Minibinder design against a Bacillota LysM domain-containing protein

The target was a LysM domain-containing protein from Bacillota, or possibly one domain of it.

Target sequence: MNYHIVKPEDTIYTIAQMYNISIETILKANPEINPNMLTMGQIISIPLAPKEECPPGTFPYMIKKGDTLYLIARKNHIPLSLLIRSNPNVNPNNLTVGDVLCIPKYWDDYKSELYKITFKYPSSWEKVEENYYEGATGYFIVSVINSDLPTDEICKEEAYQNLNPYGLDPNIRNIKIGNQEGCLIMPSKDQSKEMDNQAALIVKYPKPININEIEYNHLIIWAEKNHIQGIKNTLRFI

Starting binder sequence: SKEEILEAIEKRLKDVVDELAELMSEEELSKEALKLGAELQEENPEITFRQLFPVLVRVFRHVREVSRERERRRAQ

The predicted pose of the binder on its target:
Amino acid sequence: MNYHIVKPEDTIYTIAQMYNISIETILKANPEINPNMLTMGQIISIPLAPKEECPPGTFPYMIKKGDTLYLIARKNHIPLSLLIRSNPNVNPNNLTVGDVLCIPKYWDDYKSELYKITFKYPSSWEKVEENYYEGATGYFIVSVINSDLPTDEICKEEAYQNLNPYGLDPNIRNIKIGNQEGCLIMPSKDQSKEMDNQAALIVKYPKPININEIEYNHLIIWAEKNHIQGIKNTLRFI
Amino acid sequence: SKEEILEAIEKRLKDVVDELAELMSEEELSKEALKLGAELQEENPEITFRQLFPVLVRVFRHVREVSRERERRRAQ
Repeated sequence: MNYHIVKPEDTIYTIAQMYNISIETILKANPEINPNMLTMGQIISIPLAPKEECPPGTFPYMIKKGDTLYLIARKNHIPLSLLIRSNPNVNPNNLTVGDVLCIPKYWDDYKSELYKITFKYPSSWEKVEENYYEGATGYFIVSVINSDLPTDEICKEEAYQNLNPYGLDPNIRNIKIGNQEGCLIMPSKDQSKEMDNQAALIVKYPKPININEIEYNHLIIWAEKNHIQGIKNTLRFI
Repeated sequence: SKEEILEAIEKRLKDVVDELAELMSEEELSKEALKLGAELQEENPEITFRQLFPVLVRVFRHVREVSRERERRRAQ
């Protein structure tokens, strides 16, 4: 709940427009005011519209009686500092029941001595195999590439792989992880639903790795397209 | 184990691709590999399509490699 101090030239219409709410909503929150007789200095209660959506990477939670940010963070297994940073418009010392809190998806560490990498992934995803994790919101699959082609050609071959796993017009974005070149491949809208929103991240290893006596020079991670950016941003070679 | 099954599937698919490399285009080889991969997955129901997917990608890269080698030989 916000408060507005009536200024000269304010009308109920200009106040409603200022806060992007209906006049009816203001009047419902202020049953004793006369909308035609606002006086300078009068305090008008402004109900905040619920956030219509939380930013990508967060989900909405309605604050309940007795909640604190500490208890919410603990219940959701996230650091309190992350919850505070994710909700800059929320007063951590005075929560308003019924307001919407945007809870960040908490990321767990994936570490593989075999693939010589670490990255973060959503904590709600469960291990299926050493290289494959999956949950209700997405998945990742780790693998490797042995190729003599330059990195940009490897990326093009994956993006335009036979049978069009990324659709007919995938987006290939060149990236760097540290000093290592790579790409992010995002599917076009025509991608088959059987591909489960697959995107790909390809990065050249700083040193080729050996798996079962075969040398591999590039990492590849397939992941659900809305989560692959978080994986890319946290990927490190070990 | 699942890993052993996946390795066997990959070997089988690559062997078939090698056998057909002189007879089929790159696109035809890819379709044949996918068809056989689906059949092998049905015979091994403990393997999901998601687990098979990295195998299929490696096989498709192999298809491209053998198709390029065939074209180089025929161009000489």

Nothing was measured in a lab, and both the structures and the effect of each change are computed predictions.

Round 1 made the binder replacements E26Q and T48L, and predicted affinity decreased. E26 in helix 2 had only grazed target N162, and loop residue T48 had grazed target Y132. The variant could not be placed reliably on the target, and such faint contacts do not explain the loss. The starting design remained the running best.

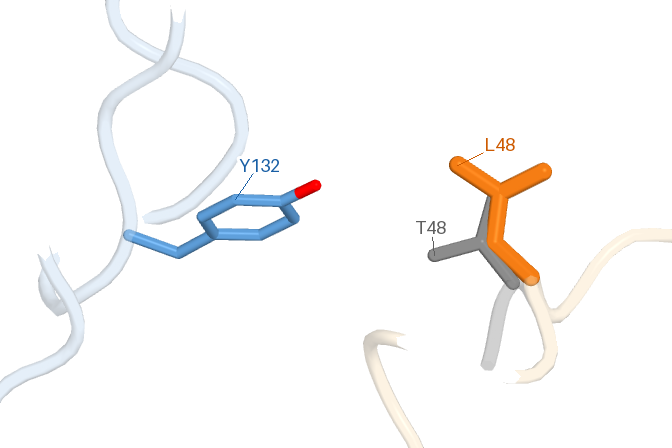
T48L near target Y132, overlaid on the earlier pose, with the old side chain gray, the new one orange and target residues blue. The close-ups each come from a single predicted structure, whose polar contacts are dashed; the text counts only contacts that most of the models share.

Round 2 combined K31E and F53L, which lowered predicted affinity. K31 in helix 2 had rested against target L163, while F53 in helix 3 sat among target M195, Q198 and W222. The variant's binding position was uncertain. Leucine may fill that largely hydrophobic site less well than an aromatic ring, but the charge reversal at 31 could also have mattered. Both were discarded.

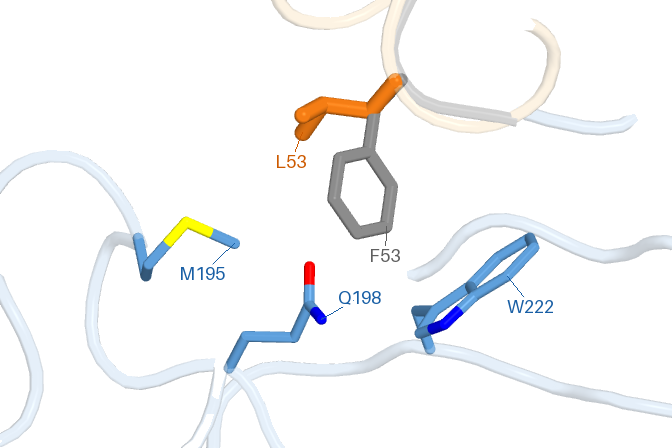
F53L overlaid on the earlier pose, with target M195, Q198 and W222.

In round 3, S30A raised predicted affinity and entered the running best. The serine, in helix 2, had hydrogen-bonded to target N162. Alanine gave up that bond but still lay against N162, and an unfavorable approach between binder E3 and target E129 disappeared. The hydrogen bond was apparently dispensable, and alanine's preference for helices may have helped.

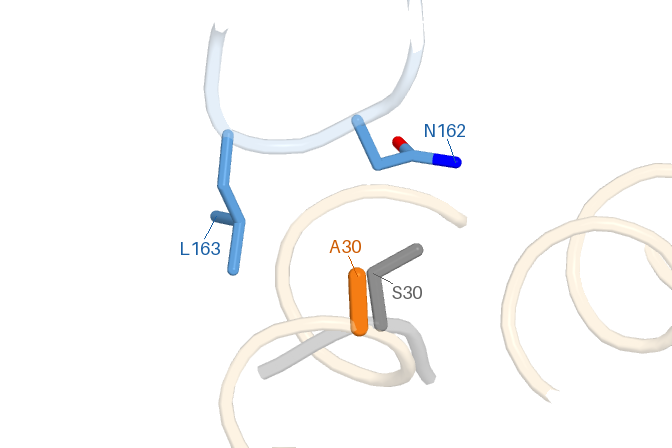
S30A beside target N162 and L163.

Round 4 introduced L23E and R70K, and predicted affinity increased, so both were kept. Neither position, in helices 1 and 3 respectively, touched the target consistently before or after. Elsewhere, binder A30 lost its contact with target N162, and binder R61 lost its salt bridge to target E158. These changes do not account for the gain.

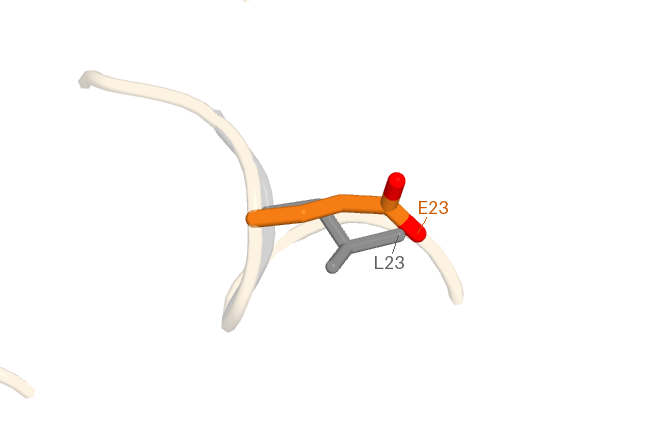
L23E, with the old binder overlaid on the new pose and no target residue near enough to draw.

Round 5 paired R50F with F53V, and predicted affinity fell sharply. In helix 3, R50 had lain against target Y132, Y139 and I141 and formed a salt bridge with D196. F53 had nestled among target L163, P165, M195, Q198 and W222. No dependable pose emerged. Losing the charge, shrinking the hydrophobic side chain or both could have been responsible, and the pair was dropped.

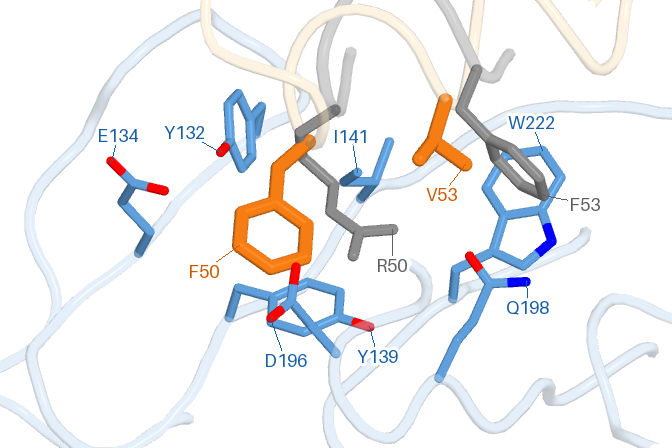
R50F and F53V with target Y132, E134, Y139, I141, D196, Q198 and W222.

With V17I in round 6, predicted affinity was essentially unchanged. Neither valine nor the slightly larger isoleucine made lasting contact with the target from this helix 1 position, which fits the neutral result. The running best kept V17.

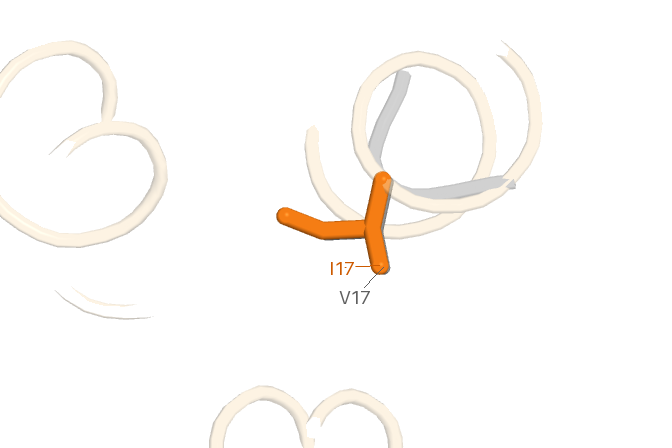
V17I, with no target residue close enough to show.

Round 7 tried L34R and L56P, giving a large decrease in predicted affinity. L34 in helix 2 had pressed against target L163, which L56 in helix 3 also brushed. The variant had no well-defined placement. Arginine put a charge where two leucines had met, and proline tends to break helices, so either could have done the damage. Neither was retained.

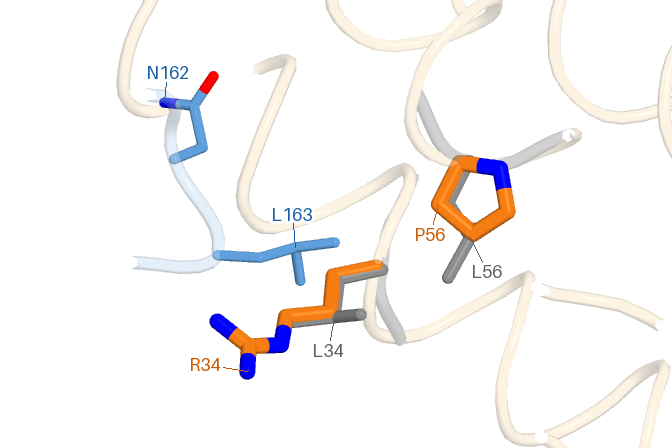
L34R and L56P overlaid on the earlier pose, near target N162 and L163.

R61L and R68L came in round 8, and predicted affinity dropped steeply. Both arginines were in helix 3, where R61 leaned on target I145 and R68 formed a salt bridge with target E157. The modelled pose became unreliable. Removing positive charge beside the acidic E157 and E158 is a plausible cause, though the two effects could not be separated. Both arginines stayed.

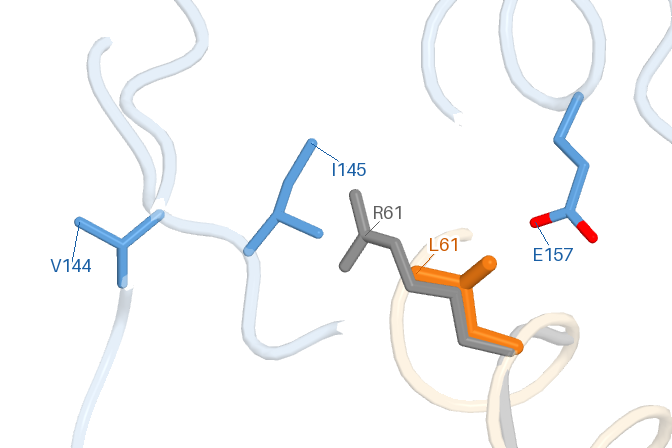
R61L overlaid on the earlier pose, with target V144, I145 and E157.

Round 9 brought K2N and R68Y, for which predicted affinity was much lower. K2 in helix 1 had been only marginally in touch with target E129, whereas R68 had paired with target E157. The variant's position was unresolved. Tyrosine, like leucine, cannot form that salt bridge, although K2N may have contributed too. The running best was unchanged.

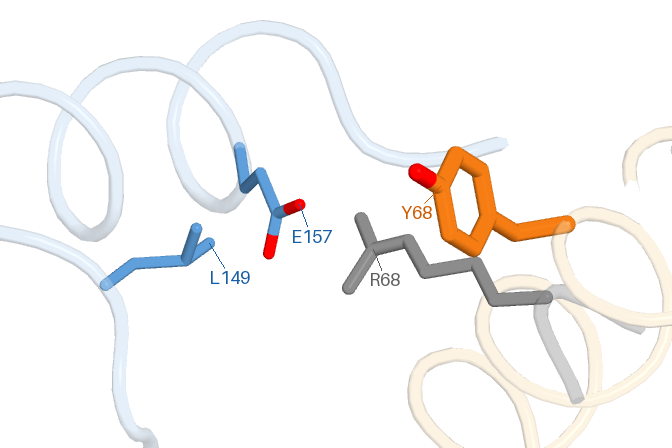
R68Y near target L149 and E157.

In round 10, F53L and R61P together greatly reduced predicted affinity. F53 had occupied the site around target M195 and W222, and R61 had contacted target I145. No trustworthy pose was found. The smaller leucine may have left a gap, and proline may have distorted helix 3, so the loss could not be assigned to either. Both were set aside.

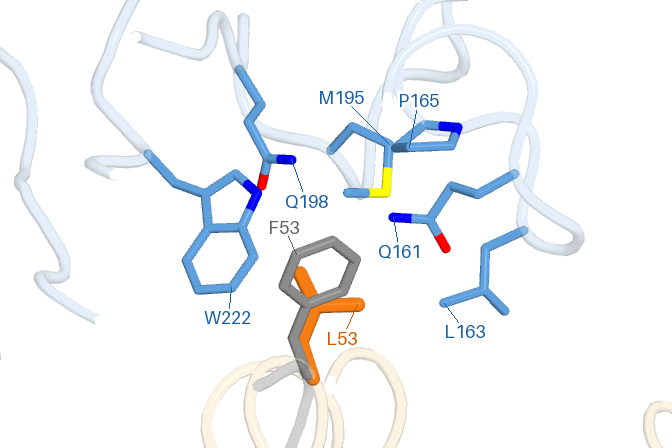
F53L overlaid on the earlier pose, among target Q161, L163, P165, M195, Q198 and W222.

Round 11 tested K2E and F60L, and predicted affinity decreased substantially. K2 had lightly touched target E129, and F60 in helix 3 had lain against target N162 and L163. The variant could not be positioned with confidence. Glutamate at 2 might repel E129, and leucine offered less surface than phenylalanine, but neither effect was isolated. The pair was not kept.

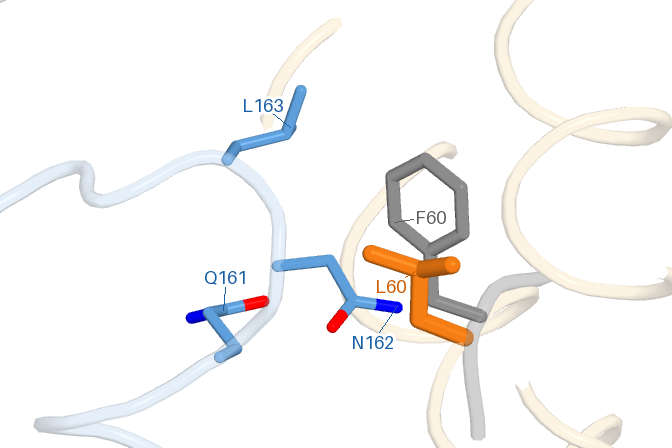
F60L beside target Q161, N162 and L163.

Round 12 made the single replacement F49L, and predicted affinity fell a long way. F49 in helix 3 had rested on target M195, and with leucine the binder had no settled pose. Hydrophobicity alone was apparently not enough. The broad ring may be needed to cover the methionine or to support the binder's own fold, and F49 was retained.

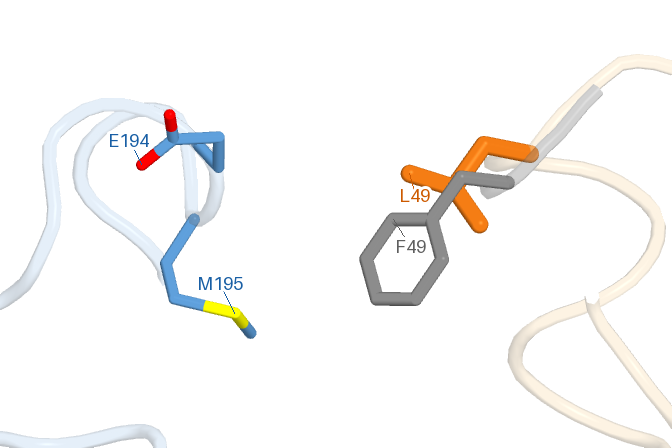
F49L next to target E194 and M195.

Predicted affinity increased in round 13, with L20H and V57A. Position 20 in helix 1 had no persistent target contact as either residue. At 57 in helix 3, alanine lay against target W222 just as valine had. A smaller, helix-friendly residue may fit better against the tryptophan, but the gain belonged to the pair, and both joined the running best.

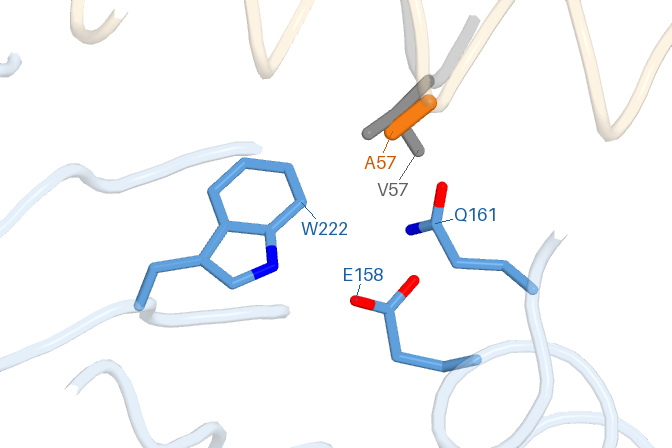
V57A with target E158, Q161 and W222.

Round 14 combined E26L with F60L, and predicted affinity rose. E26 had by then no consistent target contact, while the new leucine just reached target N162. L60 preserved the phenylalanine's contacts with target N162 and L163. A ring was therefore not required at 60 in this design. That casts suspicion on K2E in round 11, although the surrounding sequence also differed. Both replacements were carried forward.

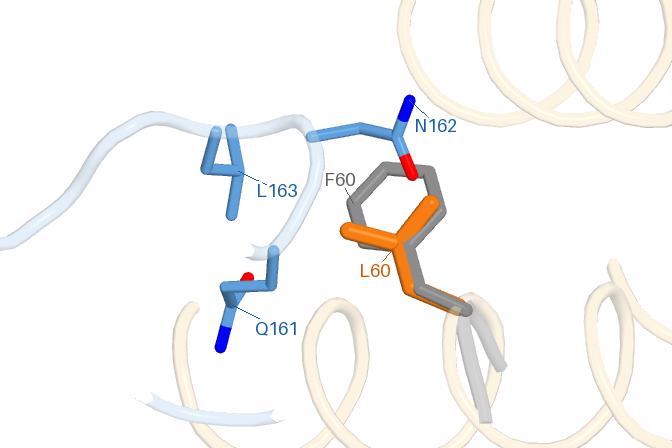
F60L alongside target Q161, N162 and L163.

E42D, in round 15, left predicted affinity about where it was. The replacement shortened a helix 2 side chain while keeping its negative charge, and neither version engaged the target steadily. It was not adopted.

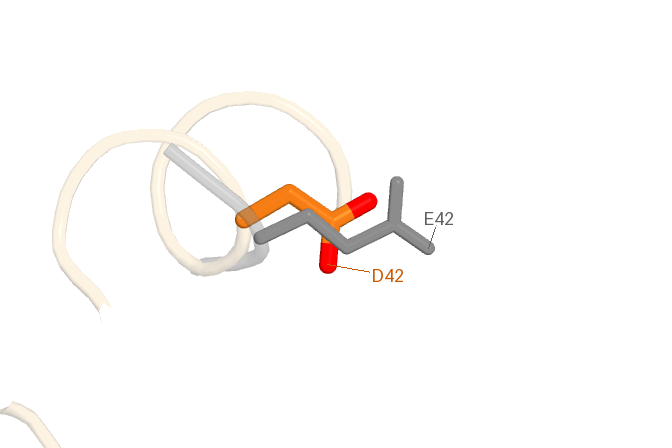
E42D, with no target residue within drawing range.

Round 16 tested R50F alone, and predicted affinity decreased markedly. R50 had stretched across target Y132, Y139, I141 and D196, forming salt bridges with both E134 and D196. With phenylalanine, no reliable pose remained. A ring could in principle sit against the tyrosines, but it cannot pair with the acids, which suggests that arginine's charge and reach mattered. R50 stayed.

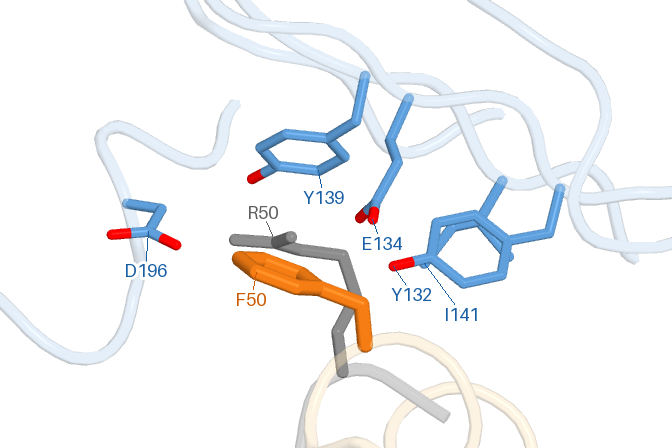
R50F among target Y132, E134, Y139, I141 and D196.

Round 17 made R50H and R64K, and the result was a large drop in predicted affinity. R50 had bridged to target E134 and D196, and R64 in helix 3 had lain against target E157. The variant's placement was again uncertain. Histidine is shorter than arginine and mostly uncharged, so the loss is consistent with round 16, though R64K may have added to it. Neither was kept.

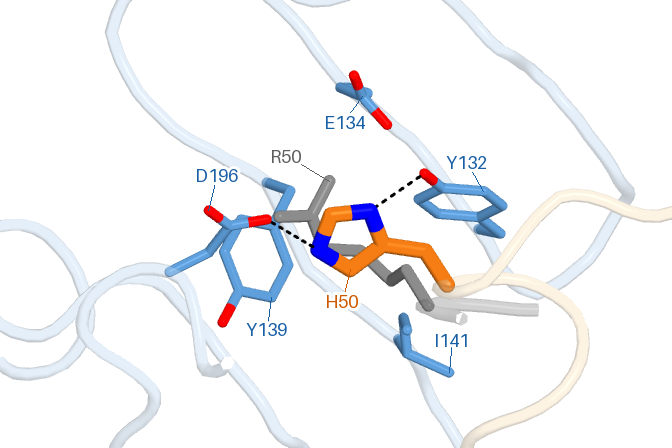
R50H with target Y132, E134, Y139, I141 and D196.

In round 18, S25D and E65Q made no appreciable difference to predicted affinity. Loop position 25 had no regular target contact in either form, and glutamine at 65 in helix 3 lost the glutamate's faint touch on target N146. Binder R50 gained a hydrogen bond to target Y139 and lost its salt bridge to E134, changes that may have offset each other. The running best stood.

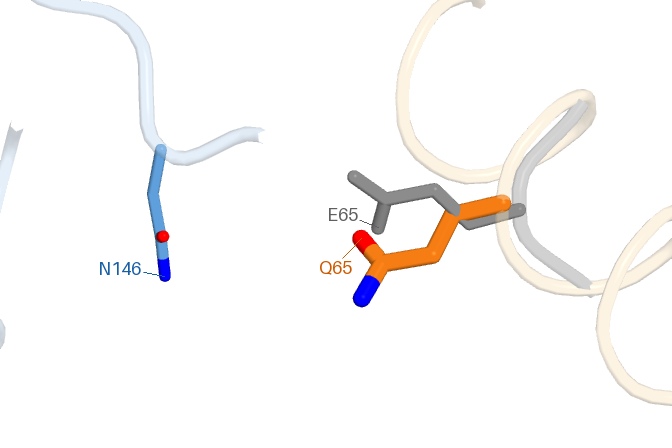
E65Q near target N146.

The best design overall came from round 14 and carried L20H, L23E, E26L, S30A, V57A, F60L and R70K. Its predicted affinity was far higher than that of the start, and its interface was modelled with confidence.

Final binder sequence: SKEEILEAIEKRLKDVVDEHAEEMSLEELAKEALKLGAELQEENPEITFRQLFPVLARVLRHVREVSREKERRRAQ

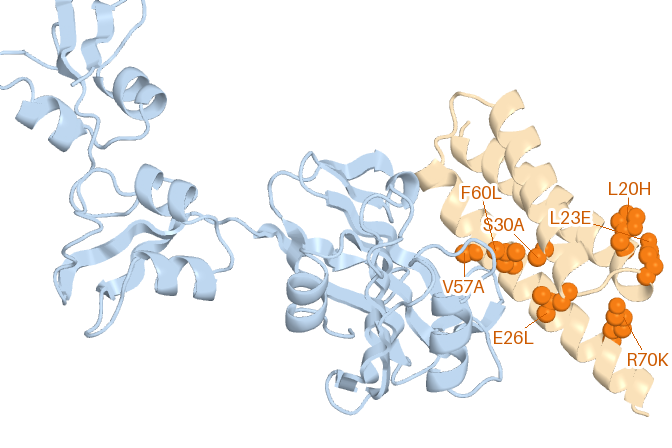
The whole final complex, with the target pale blue, the binder pale orange and side chains that differ from the start as orange spheres.

Against this target, the predictions favored an interface carried mainly by binder helix 3. The clearest preferences, each tested alone, were for arginine at 50, lying over target Y132, Y139 and I141 and pairing with E134 and D196, and for phenylalanine at 49 against target M195. They also appeared to favor phenylalanine at 53, among target L163, P165, M195, Q198 and W222, and arginines at 61, 64 and 68, facing target E157 and E158. Those positions were only changed in pairs, so their individual importance is less certain.

Around these residues, the favored design used small or aliphatic side chains: alanine at 30 against target N162, P54 and alanine at 57 against target W222, and leucines at 34, 56 and 60 around target L163. The predictions argued against leucine at 49 and against uncharged rings at 50. More tentatively, they disfavored shrinking F53, removing positive charge at 2, 61 or 68, placing a charge at 34, and adding proline at 56 or 61.